A minibinder against a YdhG-like domain-containing protein

The starting design is a helical minibinder of 68 residues that lays its second helix across the β-strands of its target, a YdhG-like domain-containing protein. Every structure and binding outcome here comes from prediction, and nothing has been measured.

Target sequence: MPASIYTEKSVKPDDAMLAYDLSGTKPYLDKIAAFIEREYGDCSPEWHFYNKKSGWILKMGAKTRNVLFIVPCPNYFETVFTFGDKAAALIFNSNLPDSIKKDLSEAKKYAEGQTIRIEARTDADLDNILEMIRIKLMN

Starting binder: MKTAKERLEENPEEFRDMFEDILAMMAIAGAGVSPEEAVREYLKHYDDDDEIELAIEAFKEYLKERNQ

On helix 2, the binder's I28 nestles among the target's S54, I57, V71 and V80, while L23, A24 and M25 rest against target T82, F69 and Y50 respectively. Binder E20 and D21 form salt bridges with target K136 and K59. Each trial mutates the incumbent, the best design so far.

Trial 1. Should the binder carry D17L+A24S+M25F, its predicted affinity falls. Originally D17 makes a backbone hydrogen bond with target N66, and A24 and M25 lie against target aromatics. The mutant cannot be placed reliably, so its contacts are unknown and no single mutation can be blamed.

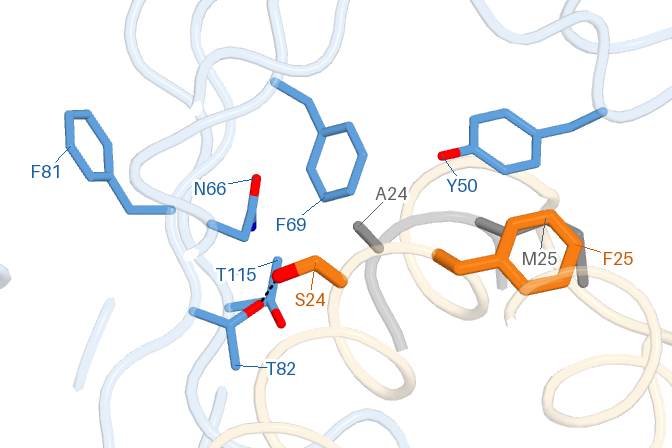
A24S and M25F near target Y50, F69 and T82, with old side chains gray, new ones orange and target residues blue. Only one of the repeated predictions is pictured each time, with dashes for its possible hydrogen bonds; the text follows the consensus of the predictions, so the two can differ.

Trial 2. The binder bearing E20W+L23P is predicted to stick worse than the incumbent. Its placement is uncertain. Tryptophan cannot keep the salt bridge to target K136, and proline may distort helix 2 where it meets target T82.

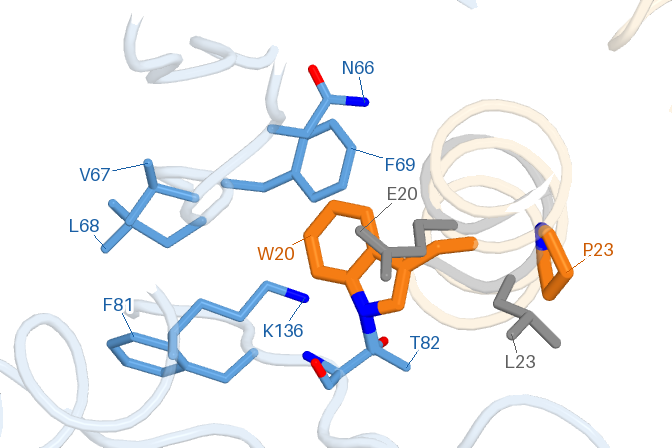
E20W and L23P near target F69, T82 and K136.

Trial 3. For D17N+E20Q+R66K, the affinity prediction shows no real departure from the incumbent. Q20 trades the salt bridge for hydrogen bonds to target K136 and the backbone of E112. Binder residue 66 shifts its hydrogen bond from the backbone of target F83 to that of K109, and residue 17 lets go of target N66. Gains and losses may cancel.

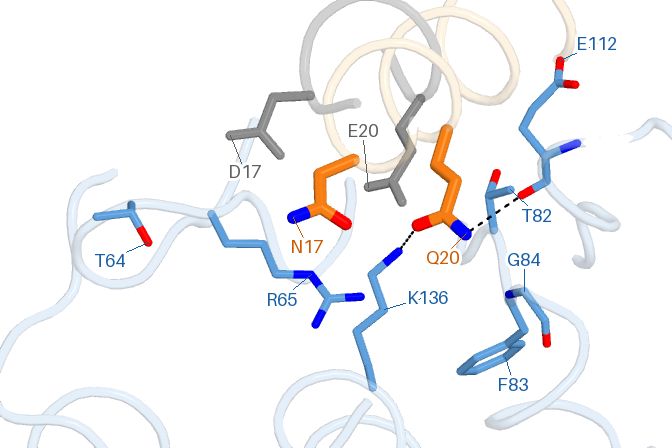
E20Q and D17N near target R65, T82, E112 and K136.

Trial 4. E20Q+I22D+R66K makes the binder bind far worse in the prediction. No dependable pose emerges. Since the other two mutations were tolerated in trial 3, suspicion falls on I22D. I22 has no lasting target contact, so I suspect it supports the binder's own fold, where a buried charge would be costly.

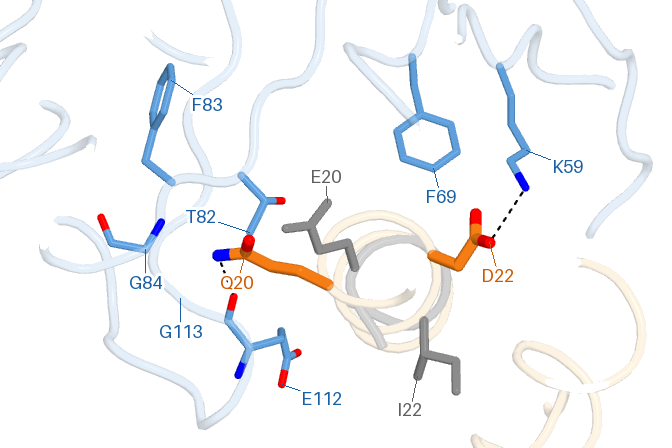
E20Q and I22D near target K59, F69, T82 and E112.

Trial 5. With E20Q+E41S, the binder likely ranks alongside the incumbent in predicted binding. Q20 repeats its hydrogen bonds. On helix 3, S41 bonds to the backbone of target Y50, which E41 only grazed. The new contacts bring no clear gain, and the starting design stays.

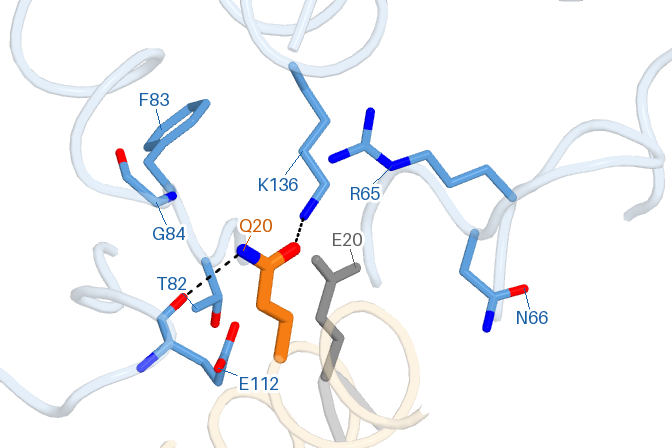
E20Q near target T82, E112 and K136.

Trial 6. Should the binder carry K44Q, its predicted affinity rises. In this binder loop, lysine sits close to the target's K9, positive against positive. Glutamine removes that repulsion and hydrogen-bonds to the backbone of target F49, while binder E20 and A24 gain backbone hydrogen bonds with target T82. Relieving the repulsion probably helps the binder settle. This becomes the incumbent.

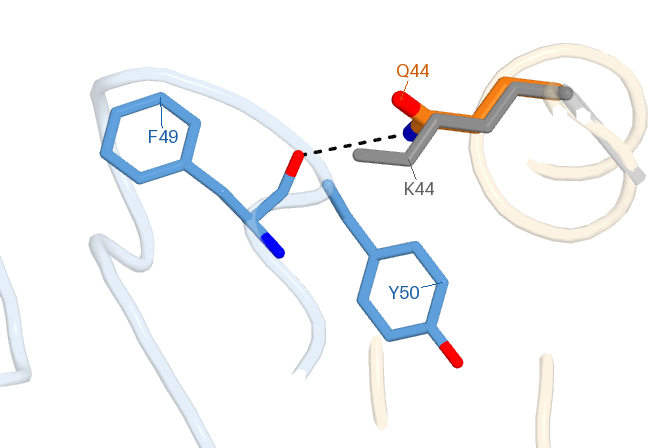
K44Q beside target F49 and Y50, with the old binder laid onto the new pose.

Trial 7. The binder bearing A24I+G32A is expected to stick far worse than the incumbent. I24 keeps target F69 and reaches V80, but the backbone bonds to target T82 disappear, as does the salt bridge from binder D17 to target R65. The branched side chain may prop the helix away from the sheet. G32A could also contribute by restricting the loop near target K53.

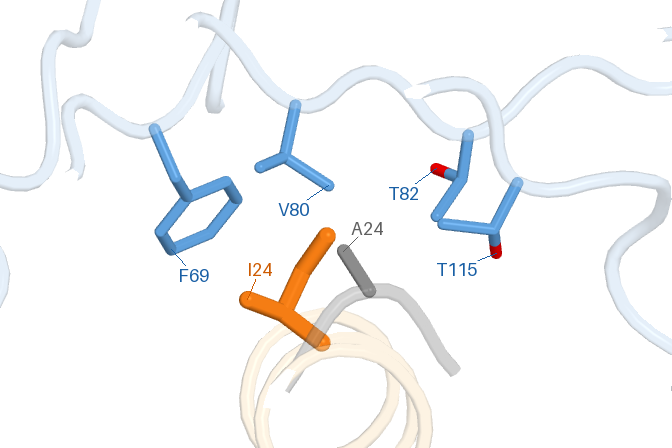
A24I near target F69, V80 and T82.

Trial 8. For L23A+I28V+R66Q, the affinity prediction is a steep decline from the incumbent. The complex cannot be modelled with confidence. R66 only skims the target by now, so the likelier cause is trimming L23 over target T82 and E112, or I28 in its largely hydrophobic pocket.

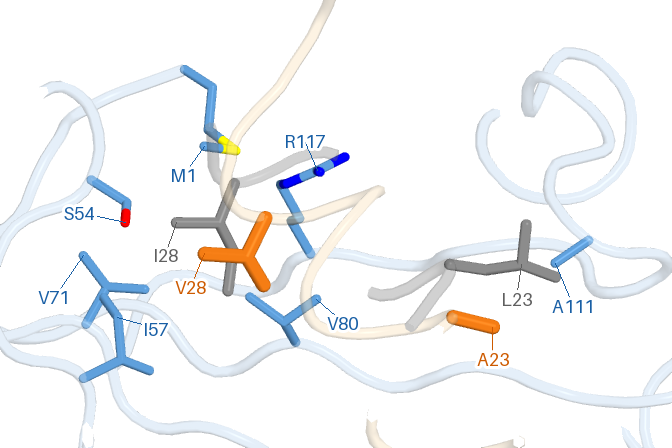
I28V and L23A near target I57, V71, V80 and A111.

Trial 9. Q44E makes the binder bind worse in the prediction. The hydrogen bond to target F49 goes, along with binder A24's bond to target T82, and the glutamate finds no steady partner, not even target K9. Glutamine's amide can donate a hydrogen bond to a backbone carbonyl, which may be why it beats both charged residues here.

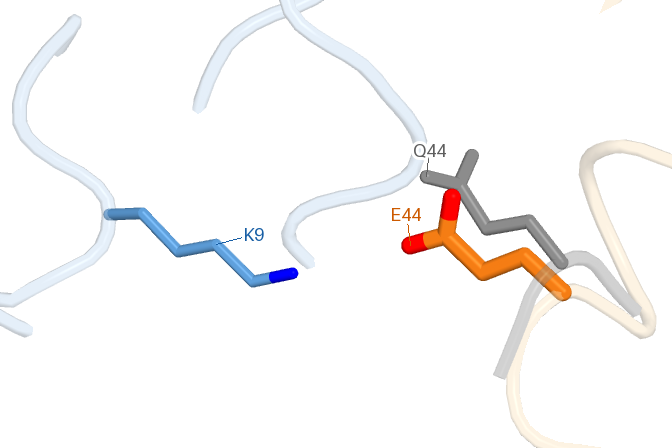
Q44E and target K9, with the old binder laid onto the new pose.

Trial 10. With L23F, the binder likely ranks far below the incumbent in predicted binding. Leucine fits against target T82 and E112, whereas phenylalanine leaves no trustworthy pose. This mutation acts alone, and I infer that the site cannot accommodate a rigid ring.

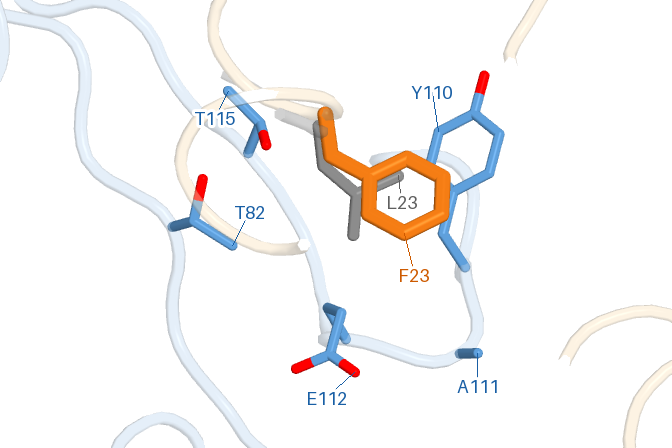
L23F near target T82, Y110 and E112.

Trial 11. Should the binder carry M25L+E65Q+R66K, its predicted affinity goes up. L25 lies against target Y50 as methionine did, residue 65 stays clear of the target, and residue 66 remains marginal. Leucine is less flexible and may cost less to fix in place, but the contacts do not explain the gain. All three mutations are carried forward.

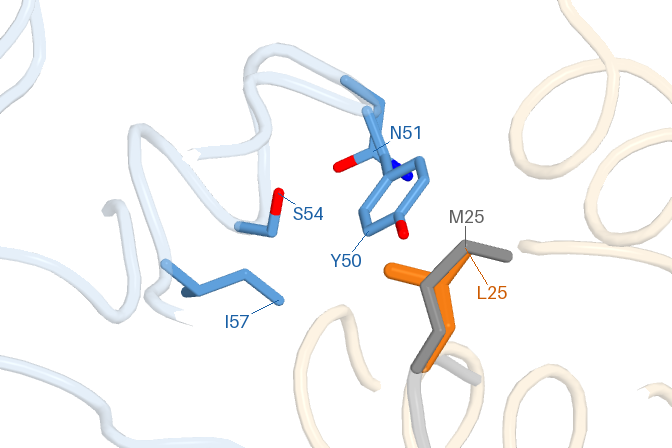
M25L near target Y50, N51 and I57.

Trial 12. The binder bearing D17N+E41S+L54E is predicted to stick less well than the incumbent. N17 still touches target R65 but loses the salt bridge, S41 swaps a hydrogen bond with target N51 for one to the Y50 backbone, and binder A31 releases target K53. D17N and E41S each appeared in neutral trials, so L54E, away from the interface on helix 4, may be unsettling the fold. The incumbent has changed since then, however, so those lost bonds could matter too.

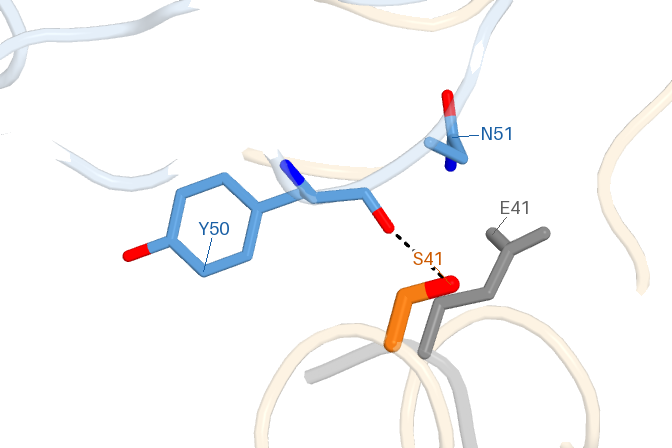
E41S beside target Y50 and N51.

Trial 13. For E20Q+Y62R, the affinity prediction is an improvement over the incumbent. Q20 again bonds to target K136 and the E112 backbone. On helix 4, R62 forms a salt bridge with target E112, where tyrosine had no persistent contact. Binder F19 also meets E112, and binder L23 and L63 meet target Y110. Closer engagement of this target loop plausibly explains the gain, and both mutations are kept, sharing the credit.

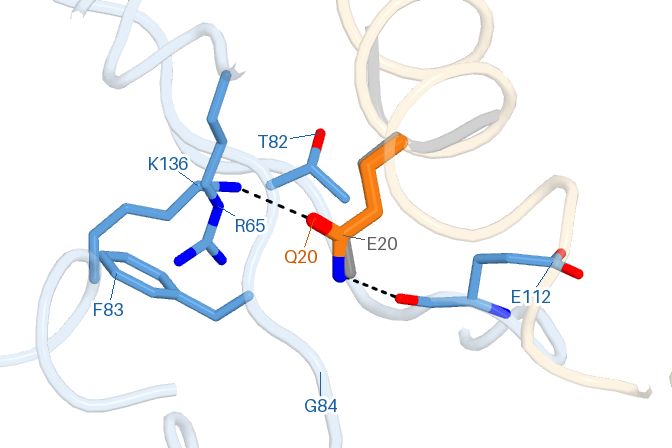
E20Q near target T82, G84, E112 and K136.

Trial 14. R62V makes the binder bind no differently in the prediction. Valine loses the salt bridge but still touches target E112, and binder R16 moves toward E112, away from the like-charged target R65. The bridge therefore seems dispensable, or readily compensated. The incumbent keeps R62.

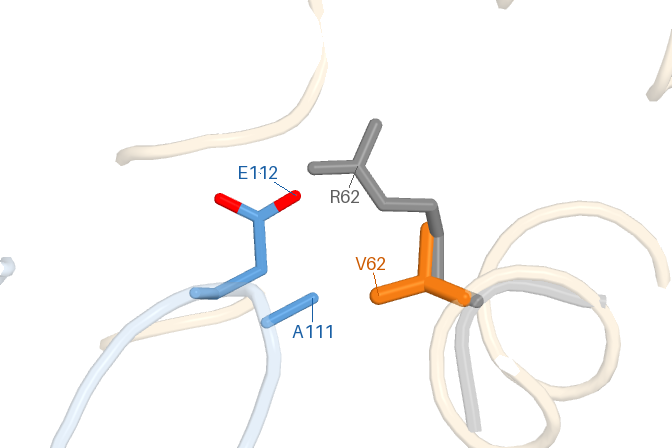
R62V beside target A111 and E112.

Trial 15. With Q20F+L25F+E41Q, the binder likely ranks far below the incumbent in predicted binding. F20 covers target T82, G84 and E112 but gives up the hydrogen bonds to K136 and E112. F25 spreads from target Y50 onto N51, while Q41 keeps N51 and loses Y50. Stranding those polar groups beside F20 is a plausible cost, though F25 also featured in the decline in trial 1.

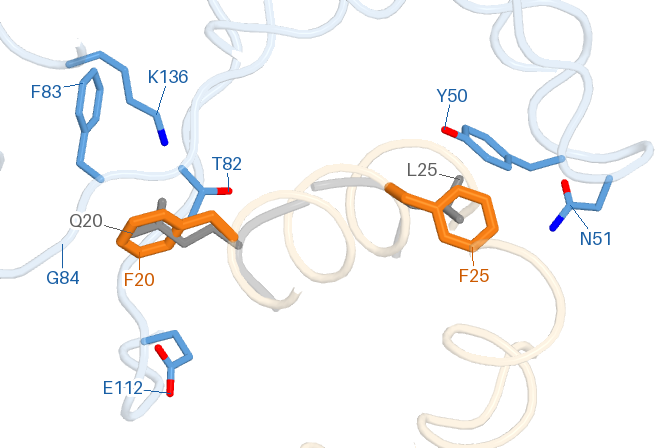
Q20F and L25F near target Y50, N51, E112 and K136.

Trial 16. Should the binder carry A29T+H45D+N67P, its predicted affinity rises. At the end of helix 2, T29 hydrogen-bonds to target N51 and leans on K53, both of which alanine only brushed. P67 settles against target K109 and Y110, where asparagine had no stable contact, and D45 just reaches target H48. Added grip at both edges of the site probably helps, though the contributions cannot be separated. All three are kept.

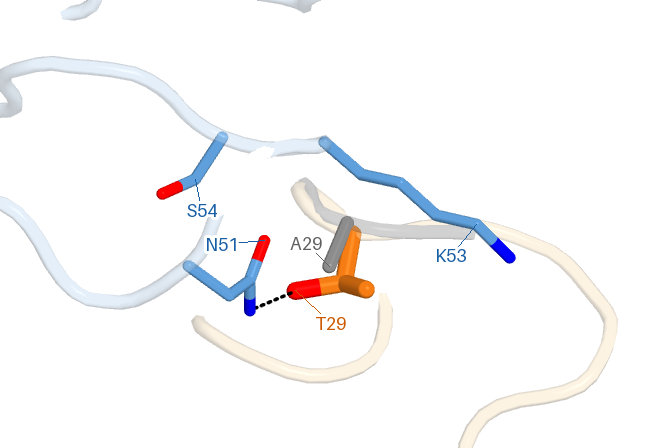
A29T near target N51, K53 and S54.

That design is the overall best, with a confidently modelled interface and far better predicted binding than the start. It carries E20Q+M25L+A29T+K44Q+H45D+Y62R+E65Q+R66K+N67P.

Final binder: MKTAKERLEENPEEFRDMFQDILALMAITGAGVSPEEAVREYLQDYDDDDEIELAIEAFKERLKQKPQ

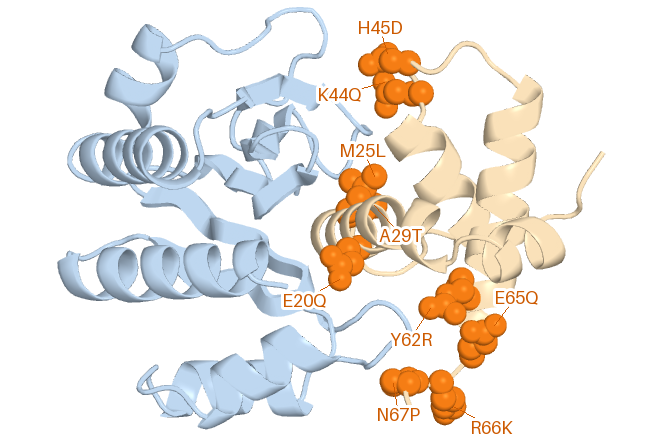
The final complex, with the target pale blue, the binder pale orange and side chains that differ from the start as orange spheres.

For this target, the predictions favor a helix lying close to the sheet, with aliphatic side chains of the right size: binder I28 among target I57, F69, V71 and V80, a small A24 over F69, L23 on T82 and L25 on Y50. Around that core they favor acids at binder 17 and 21 facing target R65 and K59, and glutamine or glutamate at 20 facing K136. At the edges, the clearest preference is a neutral glutamine at binder 44 for the target's F49 backbone. Threonine at 29 and contacts from 62 and 67 to the target's K109–E112 loop accompany gains, without being individually established.

The predictions argue against phenylalanine at binder 23 and either charge at 44. More tentatively, because these mutations came in combinations, avoid aromatics at 20 and 25, bulk at 24, smaller side chains at 23 and 28, proline within helix 2, and acids replacing I22 or L54, which may hold the binder together.